The target was the CRISPR system Cms protein Csm2 from Butyricicoccus.

Target sequence: MTYNSYGNRSSRPQRNDRSGPRYDRKEQSSAVPEIKPLDVPEDYVDAAEQVMKHLGQPDRQNPSRLRFSITTSKIRNILTLVSDIYNVESRRTAETMLPESNAKLQMLRIRILYEAGRDERDVKPFVEKSKLLEYIKGIQMNREKFIQFAHYMEALVAYHRYYGGRD

Starting nanobody, numbered sequentially along the chain: QVQLQESGGGLVQPGGSLRLSCAASGTNLGIFVPGWYRQAPGKERELVASILSTGITLYAESVEGRFTISRDNVKNTLYLQMNSLKPEDTAMYYCRDWLTDSWGQGTQVTVSS

Predicted complex (target, then binder):
């Protein structure tokens, strides 16, 4: 006796309205991972070194140096906005950043997203490994968290140059 | 415009000391990775020392223990104290503001017997 395909047919359980549209669940489960807010680690200098060691490849002509896909000029564009904000916020003692400082920080966030999206070979790996977007999202108007982020950026640049990052 | 002016170079005997200064104008030495570089005849410019805004320093292996970089943010000036100088330290010394990619004119250091 051969079973027909009627046994393979099954009704899906009815979902209540709280389950939401499939578009929302599908987009969250299959879309680009959400950027989570993170704090810059206390040992951020060591963290910055490890980021640059991970991103660098041994230089065949000089084994004591690294080669980086990201150039100094690409990093420098990001640091200009950080420097502007730091020059203002580092001289303050308030807990909360100025509104105009935070506006510049959101412009930096957009700049990073744009540059990473258009340069998946050089900029995107740098942005992802260094967790810049996560750390920026973690600042949430907190002045001291911004200061720590700026010091982390400075450490990244220092190690990029130290290991042989090109201009 | 950013302007950097080095001073303090000269002729010195091996084992001697010099202190270089780099006065900056047009920008503050805030959160930047400023540093000293040098270029010996026939060689490429090389990084000698960098100092972070937090005071953390990085040195080329060839000068570590002999040179000390420092900064005075009130005077907007970067310093390089050079001790136990050797003939191989002979070079034109430049300060650089990394963020603006600005260089000074340089100051000559000559170490010879």
């Amino acid at each position: 006796m051969t079973y027909n395909s009627y046994g393979n047919r099954s009704s899906r359980p009815q979902r209540n309205d709280r389950s939401g549209p499939r578009y929302d669940r599908k987009e969250q489960s299959s879309a680009v991972p959400e950027i989570k807010p993170l704090d810059v680690p206390e040992d951020y200098v060591d963290a910055a070194e490890q980021v640059m060691k991970h991103l660098g490849q041994p230089d065949r002509q000089n084994p004591s140096r690294l080669r980086f896909s990201i150039t100094t000029s690409k990093i420098r564009n990001i640091l200009t906005l950080v420097s502007d904000i730091y020059n203002v916020e580092s001289r303050r003692t308030a807990e909360t950043m100025l509104p105009e400082s935070n506006a510049k920080l959101q412009m930096l966030r957009i700049r990073i997203l744009y540059e990473a999206g258009r340069d998946e070979r050089d900029v995107k790996p740098f942005v992802e490994k260094s967790k810049l977007l996560e750390y920026i999202k973690g600042i949430q108007m907190n002045r001291e968290k911004f200061i720590q982020f700026a010091h982390y950026m400075e450490a990244l640049v220092a190690y990029h140059r130290y290991y042989g990052g090109r201009d | 415009q950013v302007q950097l002016q080095e001073s303090g170079g000269g002729l010195v005997q091996p084992g001697g000391s010099l202190r270089l200064s780099c006065a900056a104008s047009g920008t503050n030495l805030g959160i930047f990775v400023p540093g000293w570089y040098r270029q010996a005849p026939g060689k490429e410019r090389e990084l000698v020392a960098s100092i972070l805004s937090t005071g953390i320093t990085l040195y080329a292996e060839s000068v570590e223990g002999r040179f000390t970089i420092s900064r005075d943010n009130v005077k907007n000036t970067l310093y390089l104290q050079m001790n136990s100088l050797k003939p191989e330290d002979t070079a034109m010394y430049y300060c650089r503001d990394w963020l603006t990619d600005s260089w000074g004119q340089g100051t000559q250091v000559t170490v010879s017997s």

All structures here were modeled, and every effect on binding is a prediction drawn from them, not a measurement.

The first mutant had phenylalanine in place of Ser53 in CDR2 and proline in place of Asp101 in CDR3. The serine had hydrogen-bonded to the target's Glu154 through both side chain and backbone, and the aspartate had rested against its Arg76. Predicted binding went down sharply. No reliable pose emerged; losing the hydroxyl or constraining CDR3 could each have been responsible.

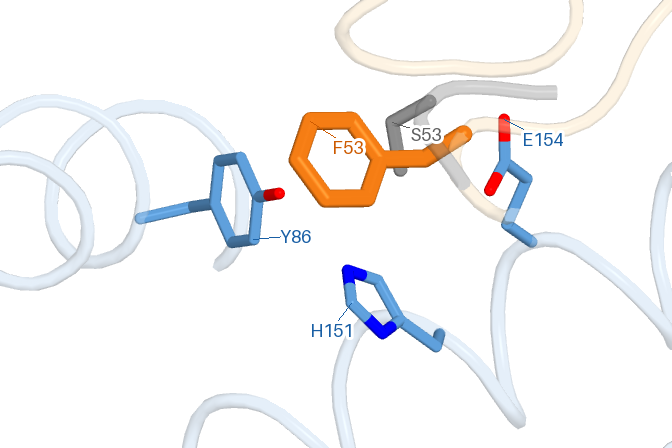
Phenylalanine in place of Ser53 near the target's Tyr86, His151 and Glu154, with the old side chain gray, the new one orange and target residues blue. In every panel, a dashed line is a polar contact in that particular model; the description keeps to bonds found in a majority of the models.

The second mutant combined phenylalanine in place of Leu52, tryptophan in place of Leu99 and glutamate in place of Asp101. On the target, Leu52 had covered Glu154, Ala155 and Ala158, Leu99 had touched Thr80 and made a backbone hydrogen bond to Arg76, and Asp101 had also met Arg76. The prediction classed it as strongly affinity-reducing. Its placement was uncertain, perhaps because three enlarged side chains crowded the interface.

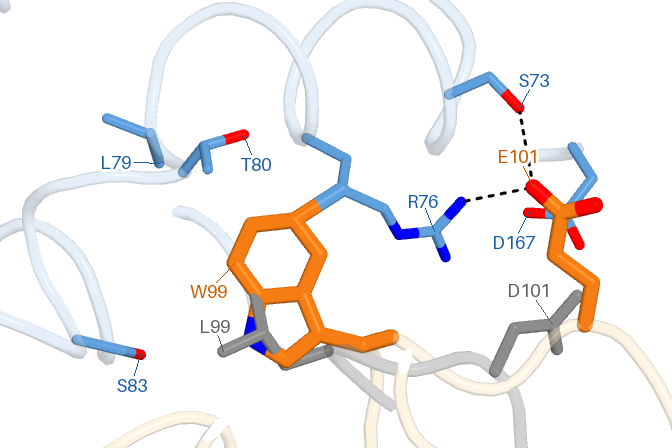
Tryptophan in place of Leu99 and glutamate in place of Asp101, near the target's Arg76, Thr80 and Asp167.

Next came serine in place of Leu52, valine in place of Thr54 and asparagine in place of Asp101. The originals had touched, respectively, the target's patch around Ala155, its His151 and its Arg76. Relative to the running best, these substitutions greatly weakened the predicted association. The model found no dependable arrangement. Serine would cover the alanine patch poorly, though its effect was not isolated.

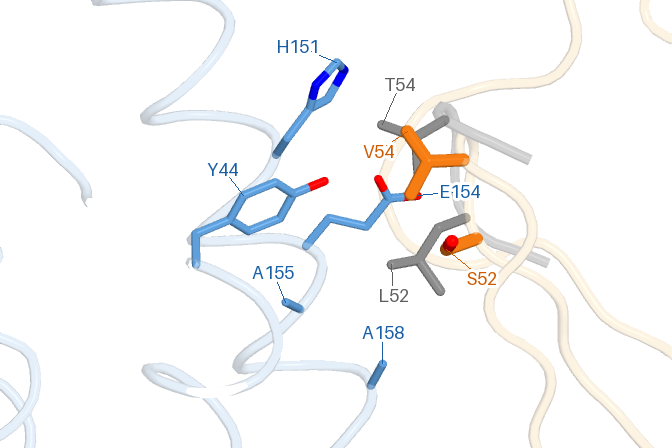
Serine in place of Leu52 and valine in place of Thr54, near the target's His151, Ala155 and Ala158.

Phenylalanine in place of Thr54 changed only the residue lying against the target's His151. This mutant was predicted to bind less strongly. Without a trustworthy pose, crowding by the ring remained only a guess.

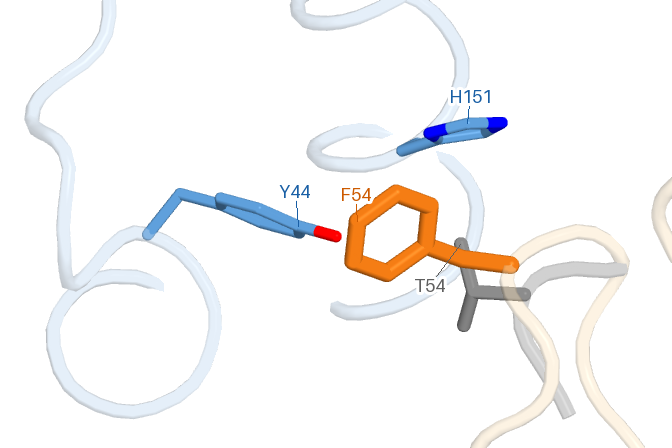
Phenylalanine in place of Thr54, near the target's Tyr44 and His151.

Histidine in place of Ser53 revisited the binder's hydrogen-bonding partner for the target's Glu154. Modeled binding went down. Yet the histidine kept the bonds to Glu154 and added one to the target's His151, so the contacts did not explain the loss.

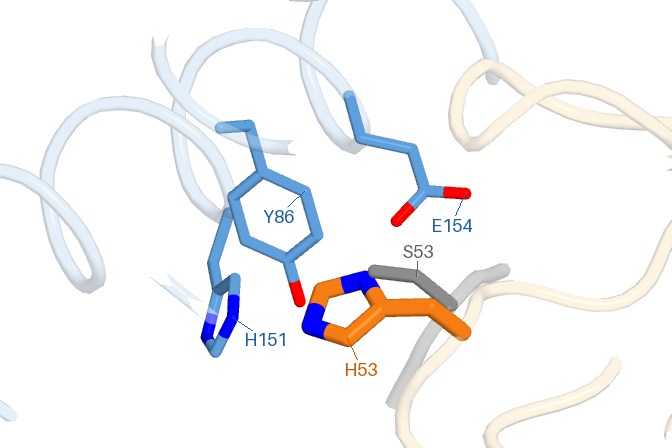
Histidine in place of Ser53, near the target's Tyr86, His151 and Glu154.

Another mutant had leucine in place of Ile51, which had only grazed the target's Glu154, and isoleucine in place of Leu52, which had covered the adjoining alanines. Its computed classification was strongly affinity-reducing. No convincing complex formed. Both substitutions preserved size and hydrophobicity, suggesting that side-chain branching mattered in this part of CDR2.

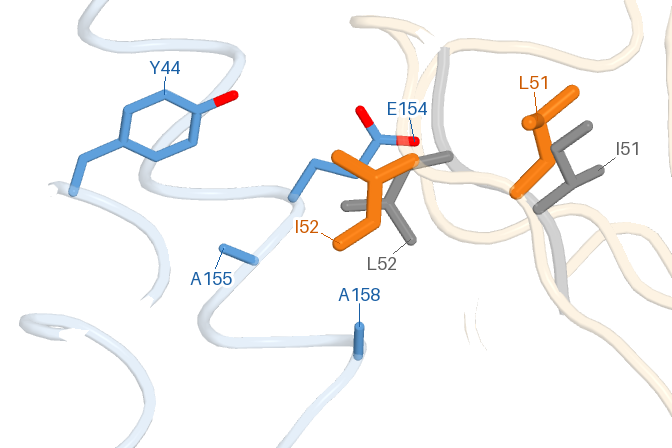
Leucine in place of Ile51 and isoleucine in place of Leu52, near the target's Glu154, Ala155 and Ala158.

Glycine in place of Trp98 removed a CDR3 side chain that had lain against the target's Thr72, Ile75, Arg76 and Val157, with a backbone hydrogen bond to Arg76. The substitution strengthened the predicted association and became part of the running best. Glycine itself hardly touched the target, but the binder's Asn28, Val33 and Ser53 gained contacts with the target's Asn87, Glu154 and His151, respectively, while a few others lapsed. The bulky indole may have hindered the seating of the other loops.

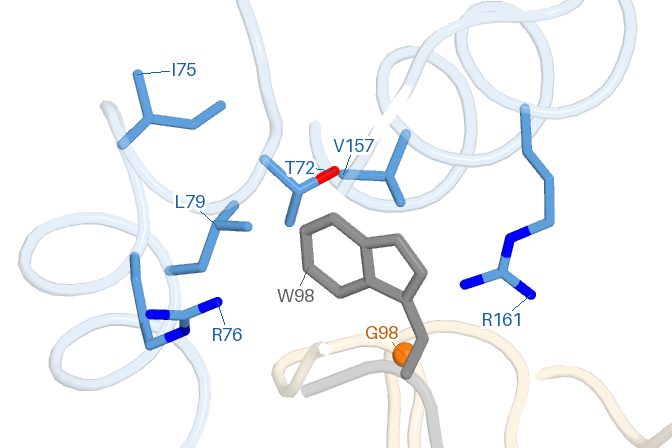
Glycine in place of Trp98, near the target's Thr72, Ile75, Arg76 and Val157.

In CDR1, leucine in place of Ile31 was paired with tryptophan in place of Phe32. On the target, Ile31 had touched Ser83, Tyr86, Ala150 and Glu154, while Phe32 had nestled among Leu79, Val82, Ser83, Met153, Glu154 and Val157. The mutant was expected to bind about as strongly and was not kept. Leucine retained Tyr86 and Glu154, and tryptophan merely brushed Glu154. New packing by the binder's Val33, Leu52 and Leu58 may have compensated.

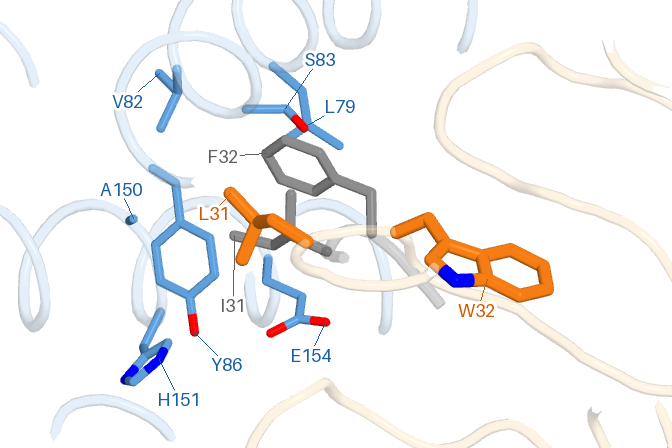
Leucine in place of Ile31 and tryptophan in place of Phe32, near the target's Leu79, Ser83, Tyr86 and Glu154.

Serine in place of Gly30 altered a CDR1 residue that had just reached the target's Tyr86. Predicted binding fell. The serine skimmed the target's Ser83, and the binder's Ile31 lost its packing on Ser83 and Glu154. The loop may have relied on glycine's backbone freedom.

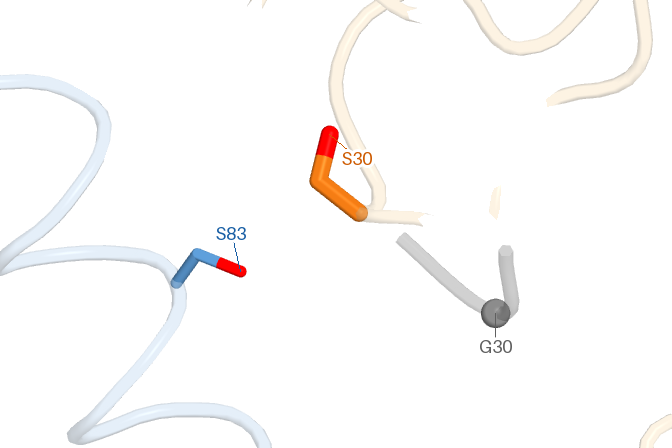
Serine in place of Gly30 near the target's Ser83, with the previous binder superimposed.

Serine in place of Ile31 and alanine in place of Leu52 shortened two hydrophobic residues, the first lying around the target's Tyr86 and both touching its Glu154. The model rated the pair strongly affinity-reducing. It gave no settled pose, plausibly because too much nonpolar surface had gone.

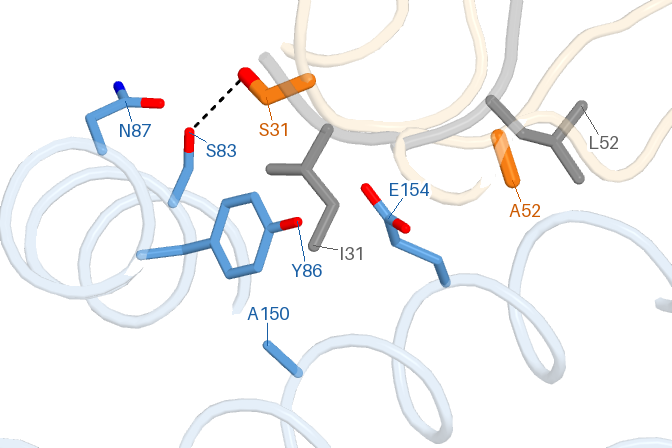
Serine in place of Ile31 and alanine in place of Leu52, near the target's Ser83, Tyr86 and Glu154.

Arginine in place of Ser53 replaced a residue that now touched the target's Tyr86 and hydrogen-bonded to its His151 and Glu154. Against the running best, the computed association weakened greatly. Arginine kept the Tyr86 contact and backbone bond but made no salt bridge with Glu154, and the binder's Phe32 and Val33 lost their backbone bonds to that glutamate. The long side chain probably disturbed a network that suited a short one.

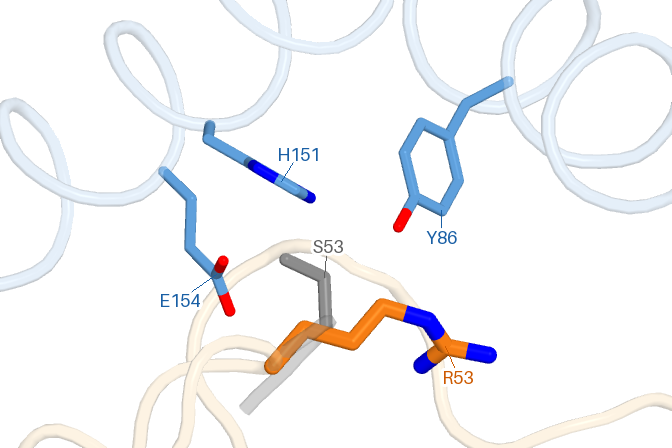
Arginine in place of Ser53, near the target's Tyr86, His151 and Glu154.

The next mutant carried serine in place of Gly30, phenylalanine in place of Gly98 and glycine in place of Asp101. Both original glycines had made only glancing contacts, whereas Asp101 had formed a salt bridge with the target's Arg76. It was predicted to bind less strongly. Phe98 reached the target's Thr72, Leu79, Val157 and Arg161, but the salt bridge and two CDR1 backbone bonds to Glu154 disappeared. Ser30, already unfavorable alone, may have contributed.

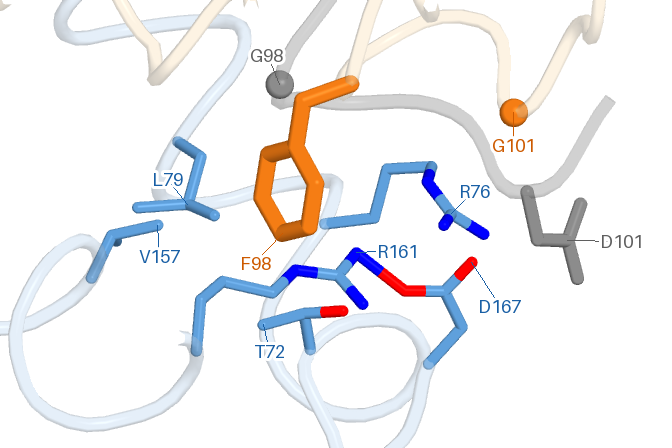
Phenylalanine in place of Gly98 and glycine in place of Asp101, near the target's Arg76, Val157 and Arg161.

Valine in place of Phe32 was then combined with phenylalanine in place of Gly98. Phe32 had occupied the target's patch around Leu79 and Val157, while Gly98 had only skirted its Thr72 and Arg161. Predicted binding went up, and both substitutions entered the running best. The pose shifted: Val32 made little contact, and Phe98 met the target's Thr72, Ile75, Arg76, Leu79 and Val157. One ring appeared to take over part of the other's nonpolar patch, though neither substitution was tested alone.

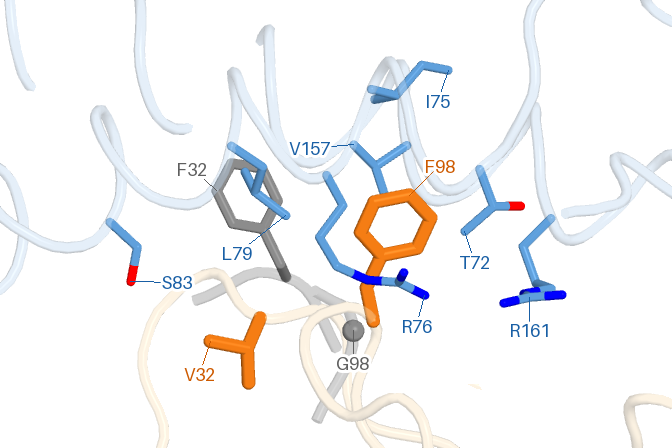
Valine in place of Phe32 and phenylalanine in place of Gly98, near the target's Arg76, Leu79 and Val157.

Phenylalanine in place of Val32 came next, with glycine in place of Asp101. The valine had grazed the target's Ser83, and the aspartate had paired with its Arg76 while sitting near the like-charged Asp167. The predicted classification was affinity-reducing. Phe32 recovered its broad packing, but Gly101 had no lasting contact and Phe98 left the target's Thr72. The lost salt bridge or competition between the rings may have outweighed the gain.

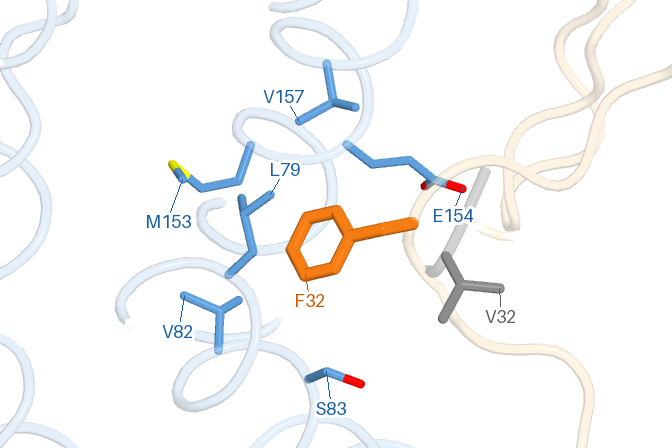
Phenylalanine in place of Val32, near the target's Leu79, Ser83, Met153 and Val157.

The following mutant again had phenylalanine in place of Val32 and glycine in place of Asp101, plus asparagine in place of Pro34, a residue with no persistent target contact. Relative to the running best, the modeled association strengthened, and all three were carried forward. Phe32 met the target's Leu79, Glu154 and Val157, and the binder's Val33 regained its backbone bond to Glu154. Only Asn34 distinguished this mutant from the previous one. Since it made no lasting contact either, it probably helped indirectly, by freeing the CDR1 backbone.

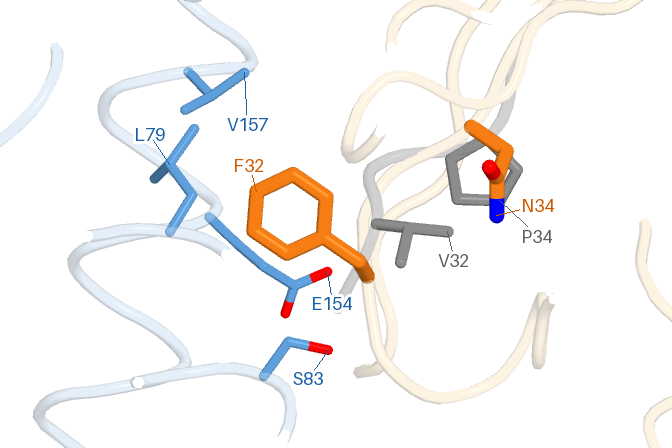
Phenylalanine in place of Val32 and asparagine in place of Pro34, with the target's Leu79, Glu154 and Val157.

Arginine in place of Ser53 was tried in this background, where the serine still hydrogen-bonded to the target's Glu154. The mutant was expected to bind far less strongly. No reliable pose resulted, again suggesting that an opposite charge could not make up for excess length.

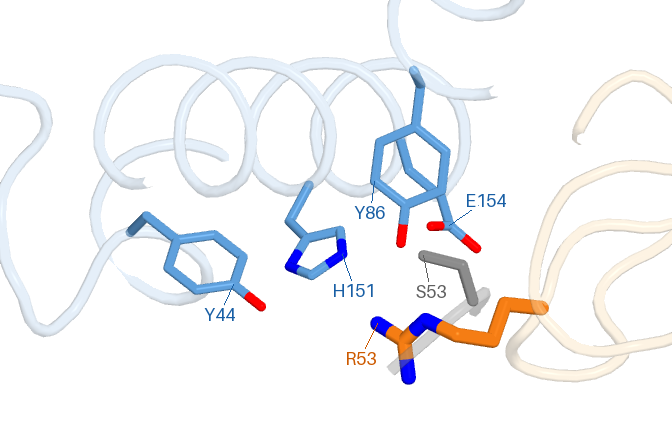
Arginine in place of Ser53, with the target's Tyr44, Tyr86, His151 and Glu154.

Aspartate in place of Leu52 put a charge on the residue that had covered the target's Glu154, Ala155 and Ala158. Computed binding dropped steeply. The nanobody adopted a different pose, with Asp52 touching the target's His54 and forming a salt bridge with its Lys129. A carboxylate was presumably ill suited to two alanines beside a glutamate.

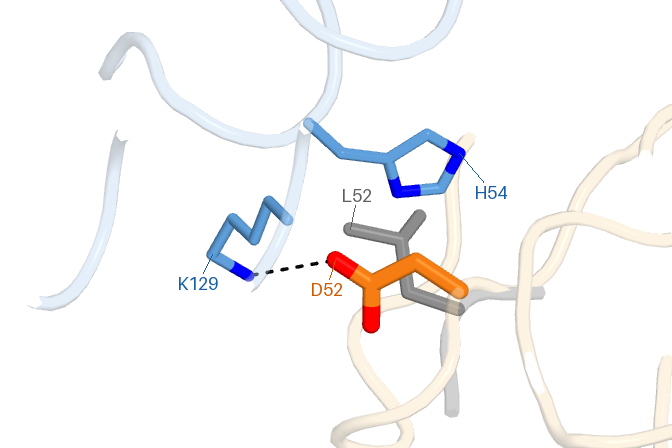
Aspartate in place of Leu52 near the target's His54 and Lys129, with the previous binder superimposed.

A further mutant had lysine in place of Phe32, tyrosine in place of Leu52 and aspartate in place of Phe98. Both phenylalanines had touched the target's Val157, and the leucine its alanine patch. The prediction marked it strongly affinity-reducing. No credible pose was found, possibly because charges had replaced both rings, although Tyr52 could also have interfered.

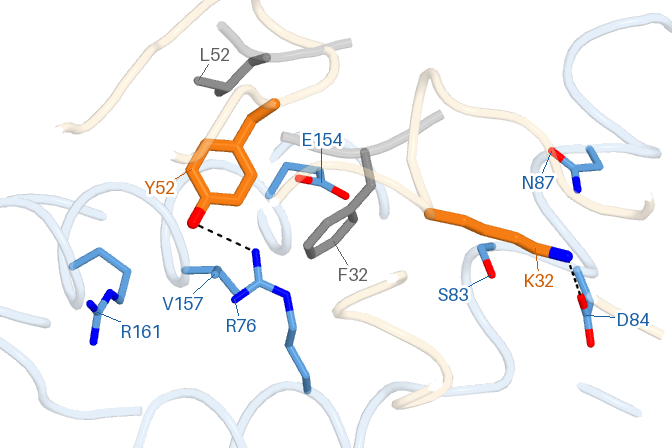
Lysine in place of Phe32 and tyrosine in place of Leu52, with the target's Ser83, Glu154 and Val157.

The best design overall had asparagine in place of Pro34, phenylalanine in place of Trp98 and glycine in place of Asp101. It was predicted to bind far better than the starting nanobody, through a confidently modeled interface.

Final sequence: QVQLQESGGGLVQPGGSLRLSCAASGTNLGIFVNGWYRQAPGKERELVASILSTGITLYAESVEGRFTISRDNVKNTLYLQMNSLKPEDTAMYYCRDFLTGSWGQGTQVTVSS

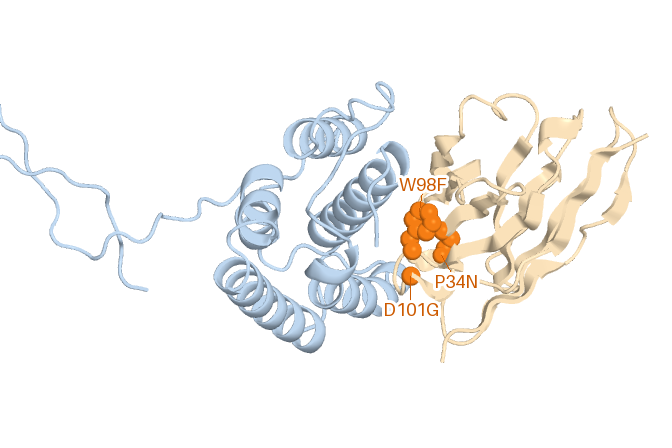
The whole final complex, with the target pale blue, the binder pale orange and side chains differing from the start as orange spheres.

The predictions favored a binder built around the target's helix bearing Glu154, Val157 and Ala158. Glu154 called for a small hydrogen-bonding serine at binder position 53, supported by the backbone of Val33. The neighboring alanines suited Leu52; every mutant replacing it fared far worse, though only aspartate was tested alone. Val157 accommodated phenylalanines at binder positions 32 and 98, a pairing favored once asparagine replaced Pro34. Around this core, the binder's Ile31, Thr54, Leu58 and Leu99 covered the target's Tyr86, His151, Tyr162 and Leu79, respectively, while Tyr37 hydrogen-bonded to the target's Arg161 and Arg96 paired with its Asp167. The predictions argued against larger residues at binder positions 53 and 54, acidic charge at 52, serine at 30 and, at least in the starting background, tryptophan at 98.